Student: The target is Darcynin 1 from Rhodobacterales: MTQTPARPPQTTGPAPVPLTVFLLLRARPSWLALDRSAREALAGPALAEAFGARGIRLRHFDAEAFHGRVSDIAMAEVDGPLAWHCAMERLRDSPLLARDHFEVVDILPAIEDGFRLYEAAAATLPQT

The starting binder is a nanobody: QWQLVESGGGLVQAGGSLRLSCTASGFTVSRYGQGWYRQTAGNEREWVAFIARGGDTNYADSVKGRFTISRDNAKNTVYLQMNSLKPEDTAVYYCATYVTSTRGGGELRFYWGQGTPVTVSS

A model of the two together, with the target as the first chain:
Amino acid sequence: MTQTPARPPQTTGPAPVPLTVFLLLRARPSWLALDRSAREALAGPALAEAFGARGIRLRHFDAEAFHGRVSDIAMAEVDGPLAWHCAMERLRDSPLLARDHFEVVDILPAIEDGFRLYEAAAATLPQT
Amino acid sequence: QWQLVESGGGLVQAGGSLRLSCTASGFTVSRYGQGWYRQTAGNEREWVAFIARGGDTNYADSVKGRFTISRDNAKNTVYLQMNSLKPEDTAVYYCATYVTSTRGGGELRFYWGQGTPVTVSS
Repeated sequence: MTQTPARPPQTTGPAPVPLTVFLLLRARPSWLALDRSAREALAGPALAEAFGARGIRLRHFDAEAFHGRVSDIAMAEVDGPLAWHCAMERLRDSPLLARDHFEVVDILPAIEDGFRLYEAAAATLPQT
Repeated sequence: QWQLVESGGGLVQAGGSLRLSCTASGFTVSRYGQGWYRQTAGNEREWVAFIARGGDTNYADSVKGRFTISRDNAKNTVYLQMNSLKPEDTAVYYCATYVTSTRGGGELRFYWGQGTPVTVSS
């Protein structure tokens, strides 16, 4: 923990606390029956509408070889819980979820290295 | 370095037609999926049409039956044929290329063009 000598200068603008959200999914039989071209035709627009067109970076991981229920993990970096809520609303309206191609197994929001944010906040507190 | 350049936008009367073109350089369009999006002032981009590597297409409900996406691999170009245009089709139109790994994993990336404006007068 670094000692702060005086309260640092404050910048205005309340940047949202960044969230990393792990969306754990199970591919349904309707998805598994599609060929790659048909999957791309559904997934491309859905992921772009939910995430990419809003500048939300998304990474995808295959999990089917490692987990008995989760087949896919999507990792999104969002600018707070409202941004995630809106992205999830758009994804839920997409064919991926609305046509039951995927089941949402879990949603795991997290703050990357949140202890560093805690330490930074503690360093700016008034000393009593 | 990858570039997408849209062209073919302009002013057209309601009920008219336009064909937008999106020419790629630095990569081969047949190796990826492409889409068209549109944006009005103060709003987020709205998906319009998509063509997969394998040629399968999909459309937003608002344009089904009026718009057709196609690809000419010899010209490295993707097209959007817009028929029966309405004033609500007025927007800046963007093309995008979607990149995923060949294994189905990894980072999903979108490469965007600069946009071409379309105005449909009533």

How does it sit on the target?

Tutor: It has no reliably predicted placement. Every structure, gain, loss and tie here is computed rather than measured. Numbering runs sequentially along each chain, not by an antibody scheme.

Student: Should the binder's G104D variant bind worse than the start?

Tutor: No, it is predicted to bind about the same. The aspartate adds a negative charge to CDR3 but finds no lasting partner on the target. The start remains the running best.

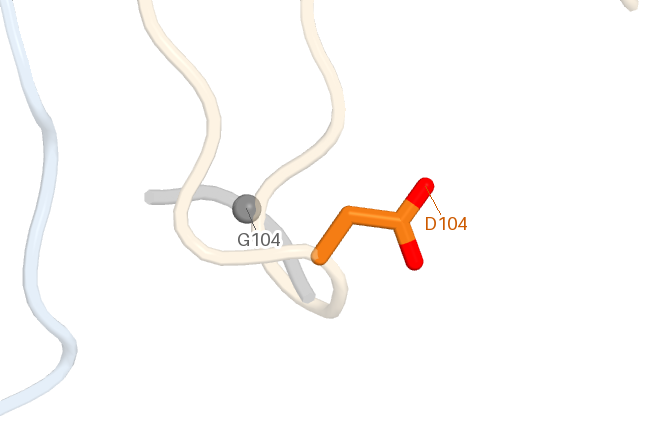
G104D, with the old binder laid onto the new pose; close-ups show old side chains gray, new ones orange and target residues blue, though none is near enough here. In every panel, a dashed line is a polar contact in that particular model; the text counts only contacts that most of the models share.

Student: Is binding better after R53Q and G54S, or not?

Tutor: It is predicted to be worse. CDR2 gives up a positive charge and a flexible glycine, but neither design docks convincingly, so contacts cannot explain the drop.

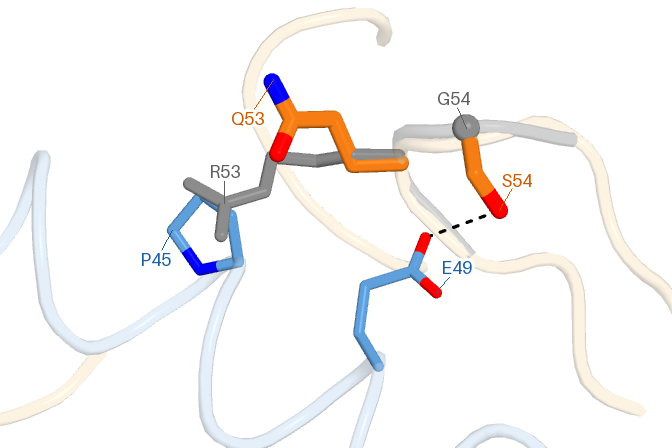
R53Q and G54S with target P45 and E49, the old binder laid onto the new pose.

Student: Imagine changing only F50K and G104Y. How would affinity compare?

Tutor: Predicted affinity is lower. CDR2 trades an aromatic ring for a charge, while CDR3 gains a ring. The placement stays uncertain, and neither change can be singled out.

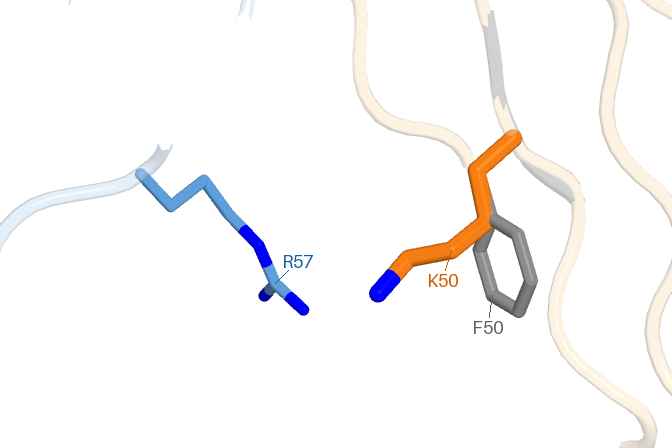
F50K with target R57, the old binder laid onto the new pose.

Student: Should T100R bind worse than the running best?

Tutor: No, it is predicted to bind better. The binder now has a defined placement, with R100 in CDR3 lying against target H60 and hydrogen bonding to it. Arginine's length probably offers a reach that threonine lacks. T100R is carried forward.

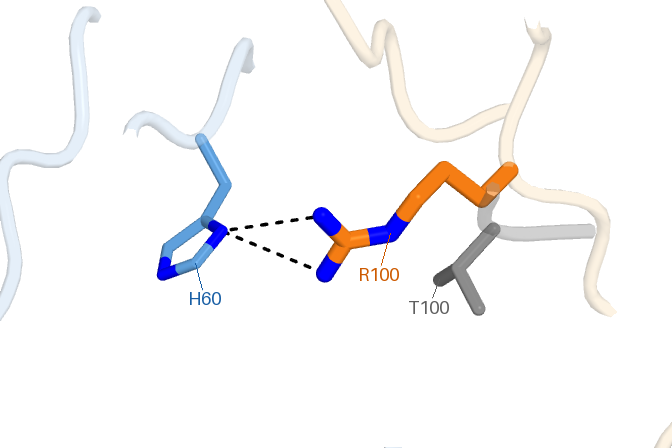
T100R with target H60.

Student: Does adding G33N and Y98I improve binding, or not?

Tutor: No, predicted binding is far worse. Binder G33 in CDR1 grazes target E40, and Y98 in CDR3 rests on target G44; after the changes, no placement is reliable. Asparagine may crowd a spot that suits glycine, but its effect is not isolated.

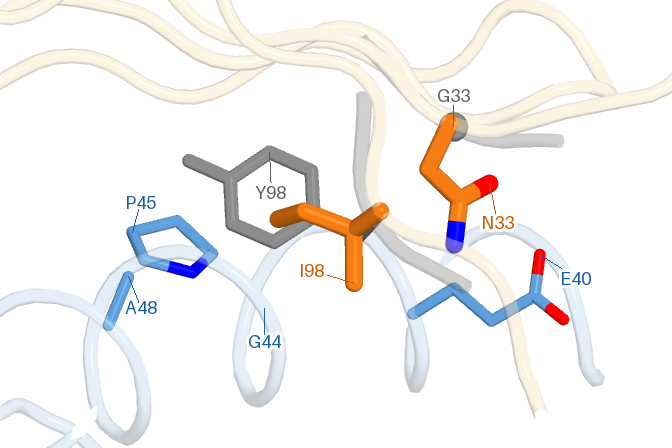
Y98I and G33N with target E40, G44, P45 and A48.

Student: Picture the running best with G54Y and E107W. How does affinity compare?

Tutor: It is computed to be lower. Binder G54 in CDR2 brushes target S37 and E40, while E107 in CDR3 forms a salt bridge with target R57 and leans on R59. The variant has no clear docking position. Losing the charge pair is one plausible cause, and added bulk in CDR2 another.

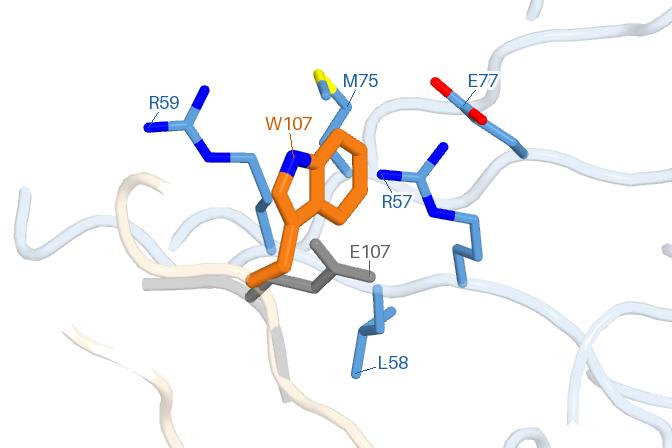
E107W with target R57, L58, R59, M75 and E77.

Student: Should G33Y with G106D bind worse?

Tutor: Yes, far worse in the prediction. Binder G33 only skims target E40, and G106 in CDR3 skims target L58, R59 and H60. With both replaced, the placement becomes uncertain. Glycines with little contact may still matter by allowing a close approach or a particular backbone bend.

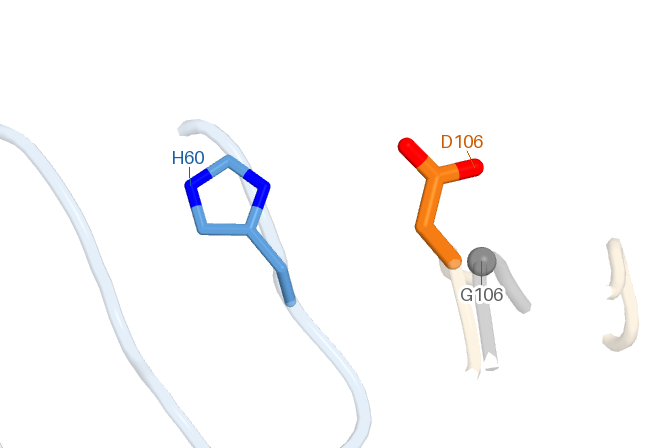
G106D with target H60.

Student: Is binding better after G54L and E107R?

Tutor: No, it is expected to be worse, with no dependable placement. Leucine adds bulk where the binder passes target S37 and E40. Arginine reverses the charge that pairs with target R57, next to R59, so repulsion may contribute.

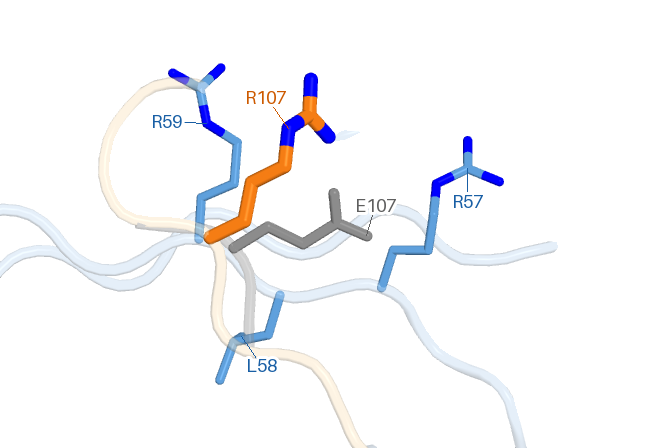
E107R with target R57, L58 and R59.

Student: Suppose the only differences are G106L and L108I. What happens to affinity?

Tutor: Predicted affinity falls sharply, and the docking is unresolved. In the running best, this CDR3 stretch follows a target strand: binder G106 passes target H60, and binder L108 rests against target L58, their backbones hydrogen bonded. The changes may disturb that alignment, though this variant cannot divide the blame.

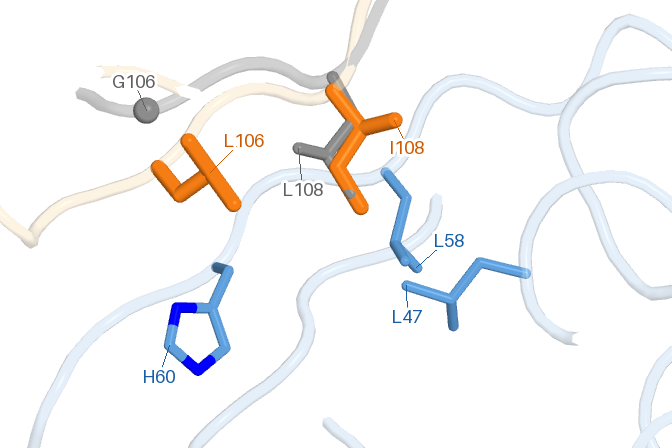
L108I and G106L with target L47, L58 and H60.

Student: Should A52S bind worse than the running best?

Tutor: Yes, it is predicted to. Binder A52 in CDR2 nestles against S37, E40 and A41 on a target helix, whereas the serine variant cannot be placed with confidence. A hydroxyl probably fits this snug spot poorly, since burying one is costly without a hydrogen-bond partner.

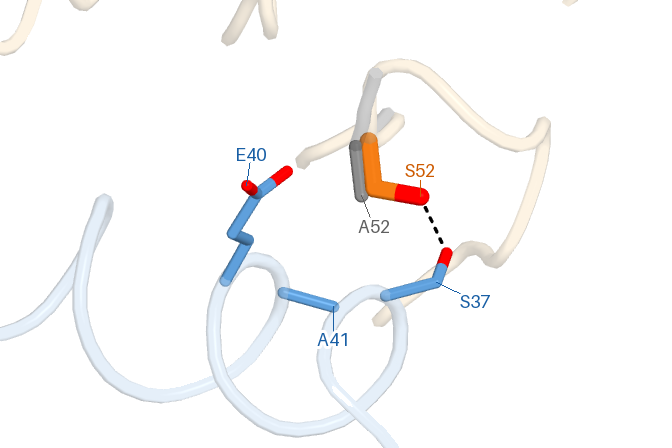
A52S with target S37, E40 and A41.

Student: Is binding better after E107W alone, or not?

Tutor: It is modelled as worse. Tryptophan spreads across target R57, L58, R59, M75 and E77, but the salt bridge to R57 is gone. Beside these arginines, a complementary charge seems worth more than broader contact.

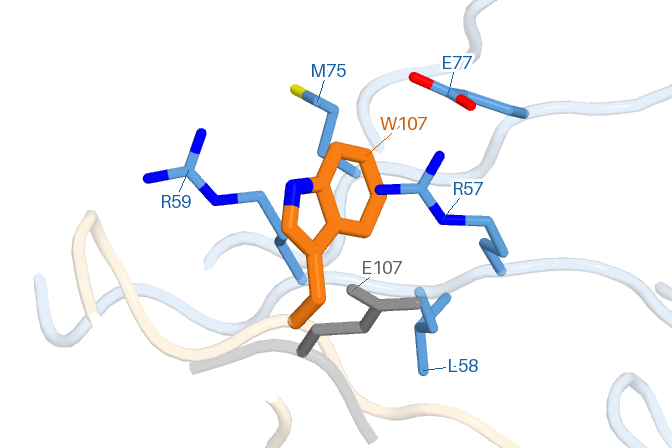
E107W with target R57, L58, R59, M75 and E77.

Student: Imagine G54T together with G106M. How would affinity compare?

Tutor: Computed affinity is much lower. Light contacts from binder G54 to the target helix and G106 to the target strand give way to an uncertain placement. Aspartate, leucine and methionine at binder position 106 all accompany large losses, suggesting glycine matters there, although each comes with a second change.

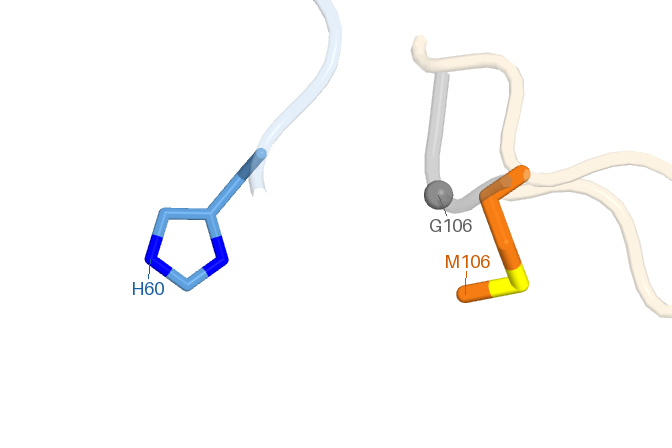
G106M with target H60, the variant laid onto the earlier design's pose.

Student: Should D56T with Y98V bind worse?

Tutor: No, it is predicted to bind far better. Binder D56 in CDR2 hydrogen bonds to target S37 and A38 but sits near the like charge of target D35. Threonine keeps the S37 bonds, loses A38 and touches A41, plausibly relieving repulsion. Binder V98 meets target G44 more lightly than tyrosine does. In the framework, the R45 backbone gains a hydrogen bond to target R90, and binder W112 settles on target A48 and G52. Neither change earns the credit alone; both join T100R in the running best.

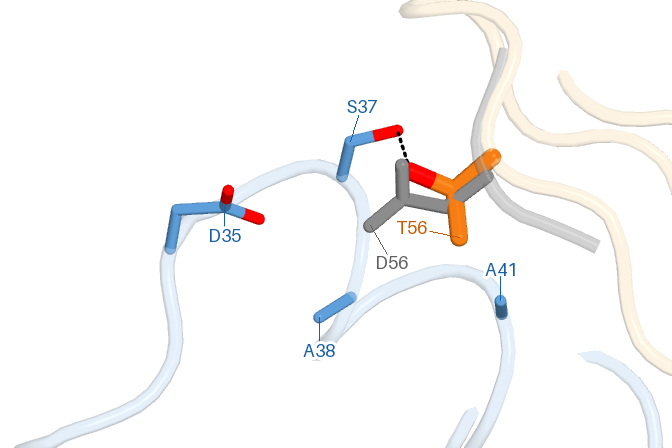
D56T with target D35, S37, A38 and A41.

Student: Is binding better after A52M and N58S, or not?

Tutor: Predicted binding is far worse, with no trustworthy placement. In CDR2, A52 fits against target S37 and E40, while binder N58 brushes target A41 and L42. Methionine may overfill the alanine's space, consistent with A52S, though N58S could contribute.

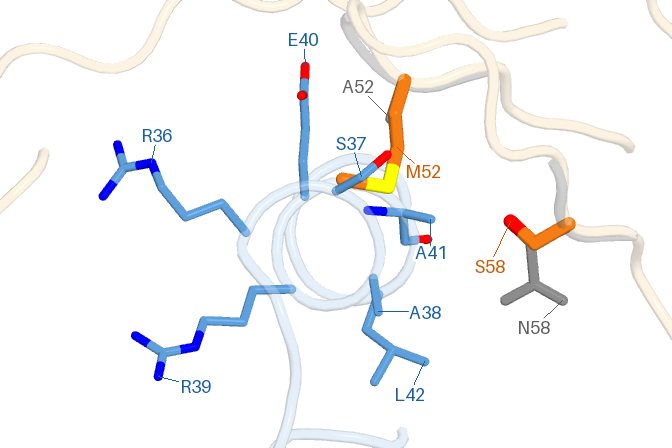
A52M and N58S with target residues R36 through L42, the variant laid onto the earlier design's pose.

Student: Take the running best with V98L and E107K. How does affinity compare?

Tutor: It is predicted to be much lower. Binder position 98 still grazes target G44, and binder position 107 still leans on target R59, so local contacts explain little. Elsewhere, binder R45 loses its bond to target R90, and W112 leaves target A48. Lysine near target arginines may be unfavorable, or leucine may shift the fit.

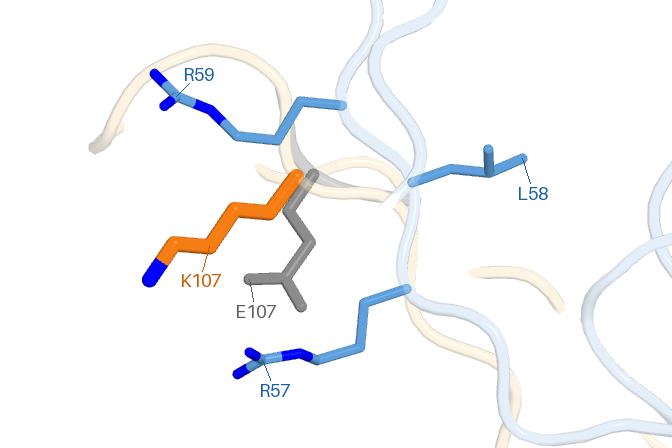
E107K with target R57, L58 and R59.

Student: Should T56S with R100H bind worse?

Tutor: Yes, the predicted loss is large. Binder S56 keeps a hydrogen bond to target S37 but lacks threonine's backbone bond and its close fit against S37 and A41. Binder H100 loses arginine's steady hold on target H60. The missing methyl group and the shorter reach could both matter.

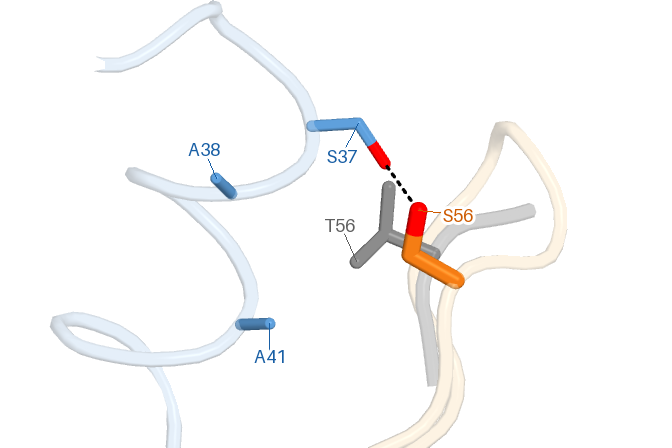
T56S with target S37, A38 and A41.

Student: Is binding better after L108I and F110W, or not?

Tutor: Better, according to the prediction, and both are kept. In CDR3, W110 retains phenylalanine's contacts with target L47, A48 and G52 and also reaches L58. Binder I108 keeps the backbone bond to target L58 but no longer rests against it. The larger ring may fill this nonpolar patch more fully, though the changes are not separated. Binder E44 and R45 gain contacts with target R54, and binder N58 bonds to the backbone of target A41. Meanwhile, binder R45 releases target R90, and W112 leaves target A48 and G52.

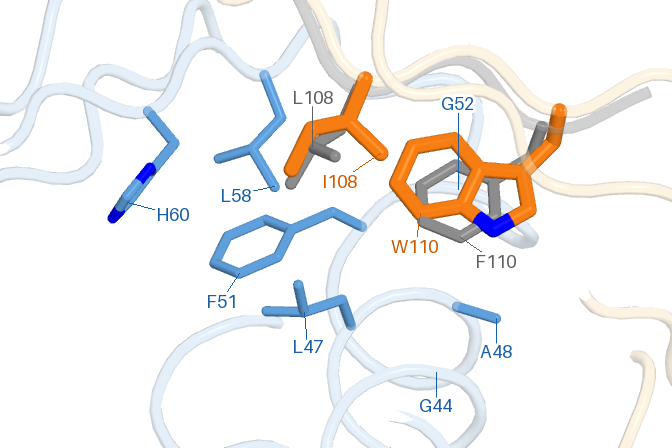
F110W and L108I with target G44, L47, A48, F51, G52, L58 and H60.

Student: Which design ranks highest overall?

Tutor: The one carrying D56T, Y98V, T100R, L108I and F110W, which has a confidently modelled interface and is predicted to bind far better than the start: QWQLVESGGGLVQAGGSLRLSCTASGFTVSRYGQGWYRQTAGNEREWVAFIARGGTTNYADSVKGRFTISRDNAKNTVYLQMNSLKPEDTAVYYCATVVRSTRGGGEIRWYWGQGTPVTVSS

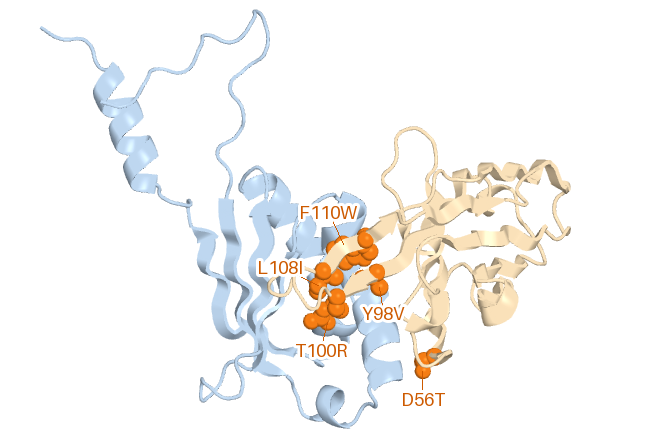
The final complex, with the target pale blue, the binder pale orange and side chains that differ from the start as orange spheres.

Student: What does this target want from a binder?

Tutor: Along the target's helical face around S37, E40 and A41, the predictions favor compact binder residues: alanine at 52, a neutral, hydrogen-bonding threonine at 56 and probably glycine at 33. Valine at binder position 98 is favored in company with T56. The binder's aromatic Y37, W47 and F50 also cover the helical face, while its E44 forms salt bridges with target R54 and R90.

Along the target strand, they favor CDR3 backbone bonds from G106 to target H60 and from I108 to target L58. The preferred binder side chains are arginine at 100 for target H60, glutamate at 107 for target R57 and, alongside I108, tryptophan at 110 for the nonpolar patch between helix and strand.

They disfavor a hydroxyl at binder position 52 and trading the glutamate at 107 for bulk. Less certainly, since the evidence comes from paired changes, they argue against a long side chain at binder position 52, a negative charge at 56, a positive charge at 107 and replacing the glycines at 33, 54 and 106.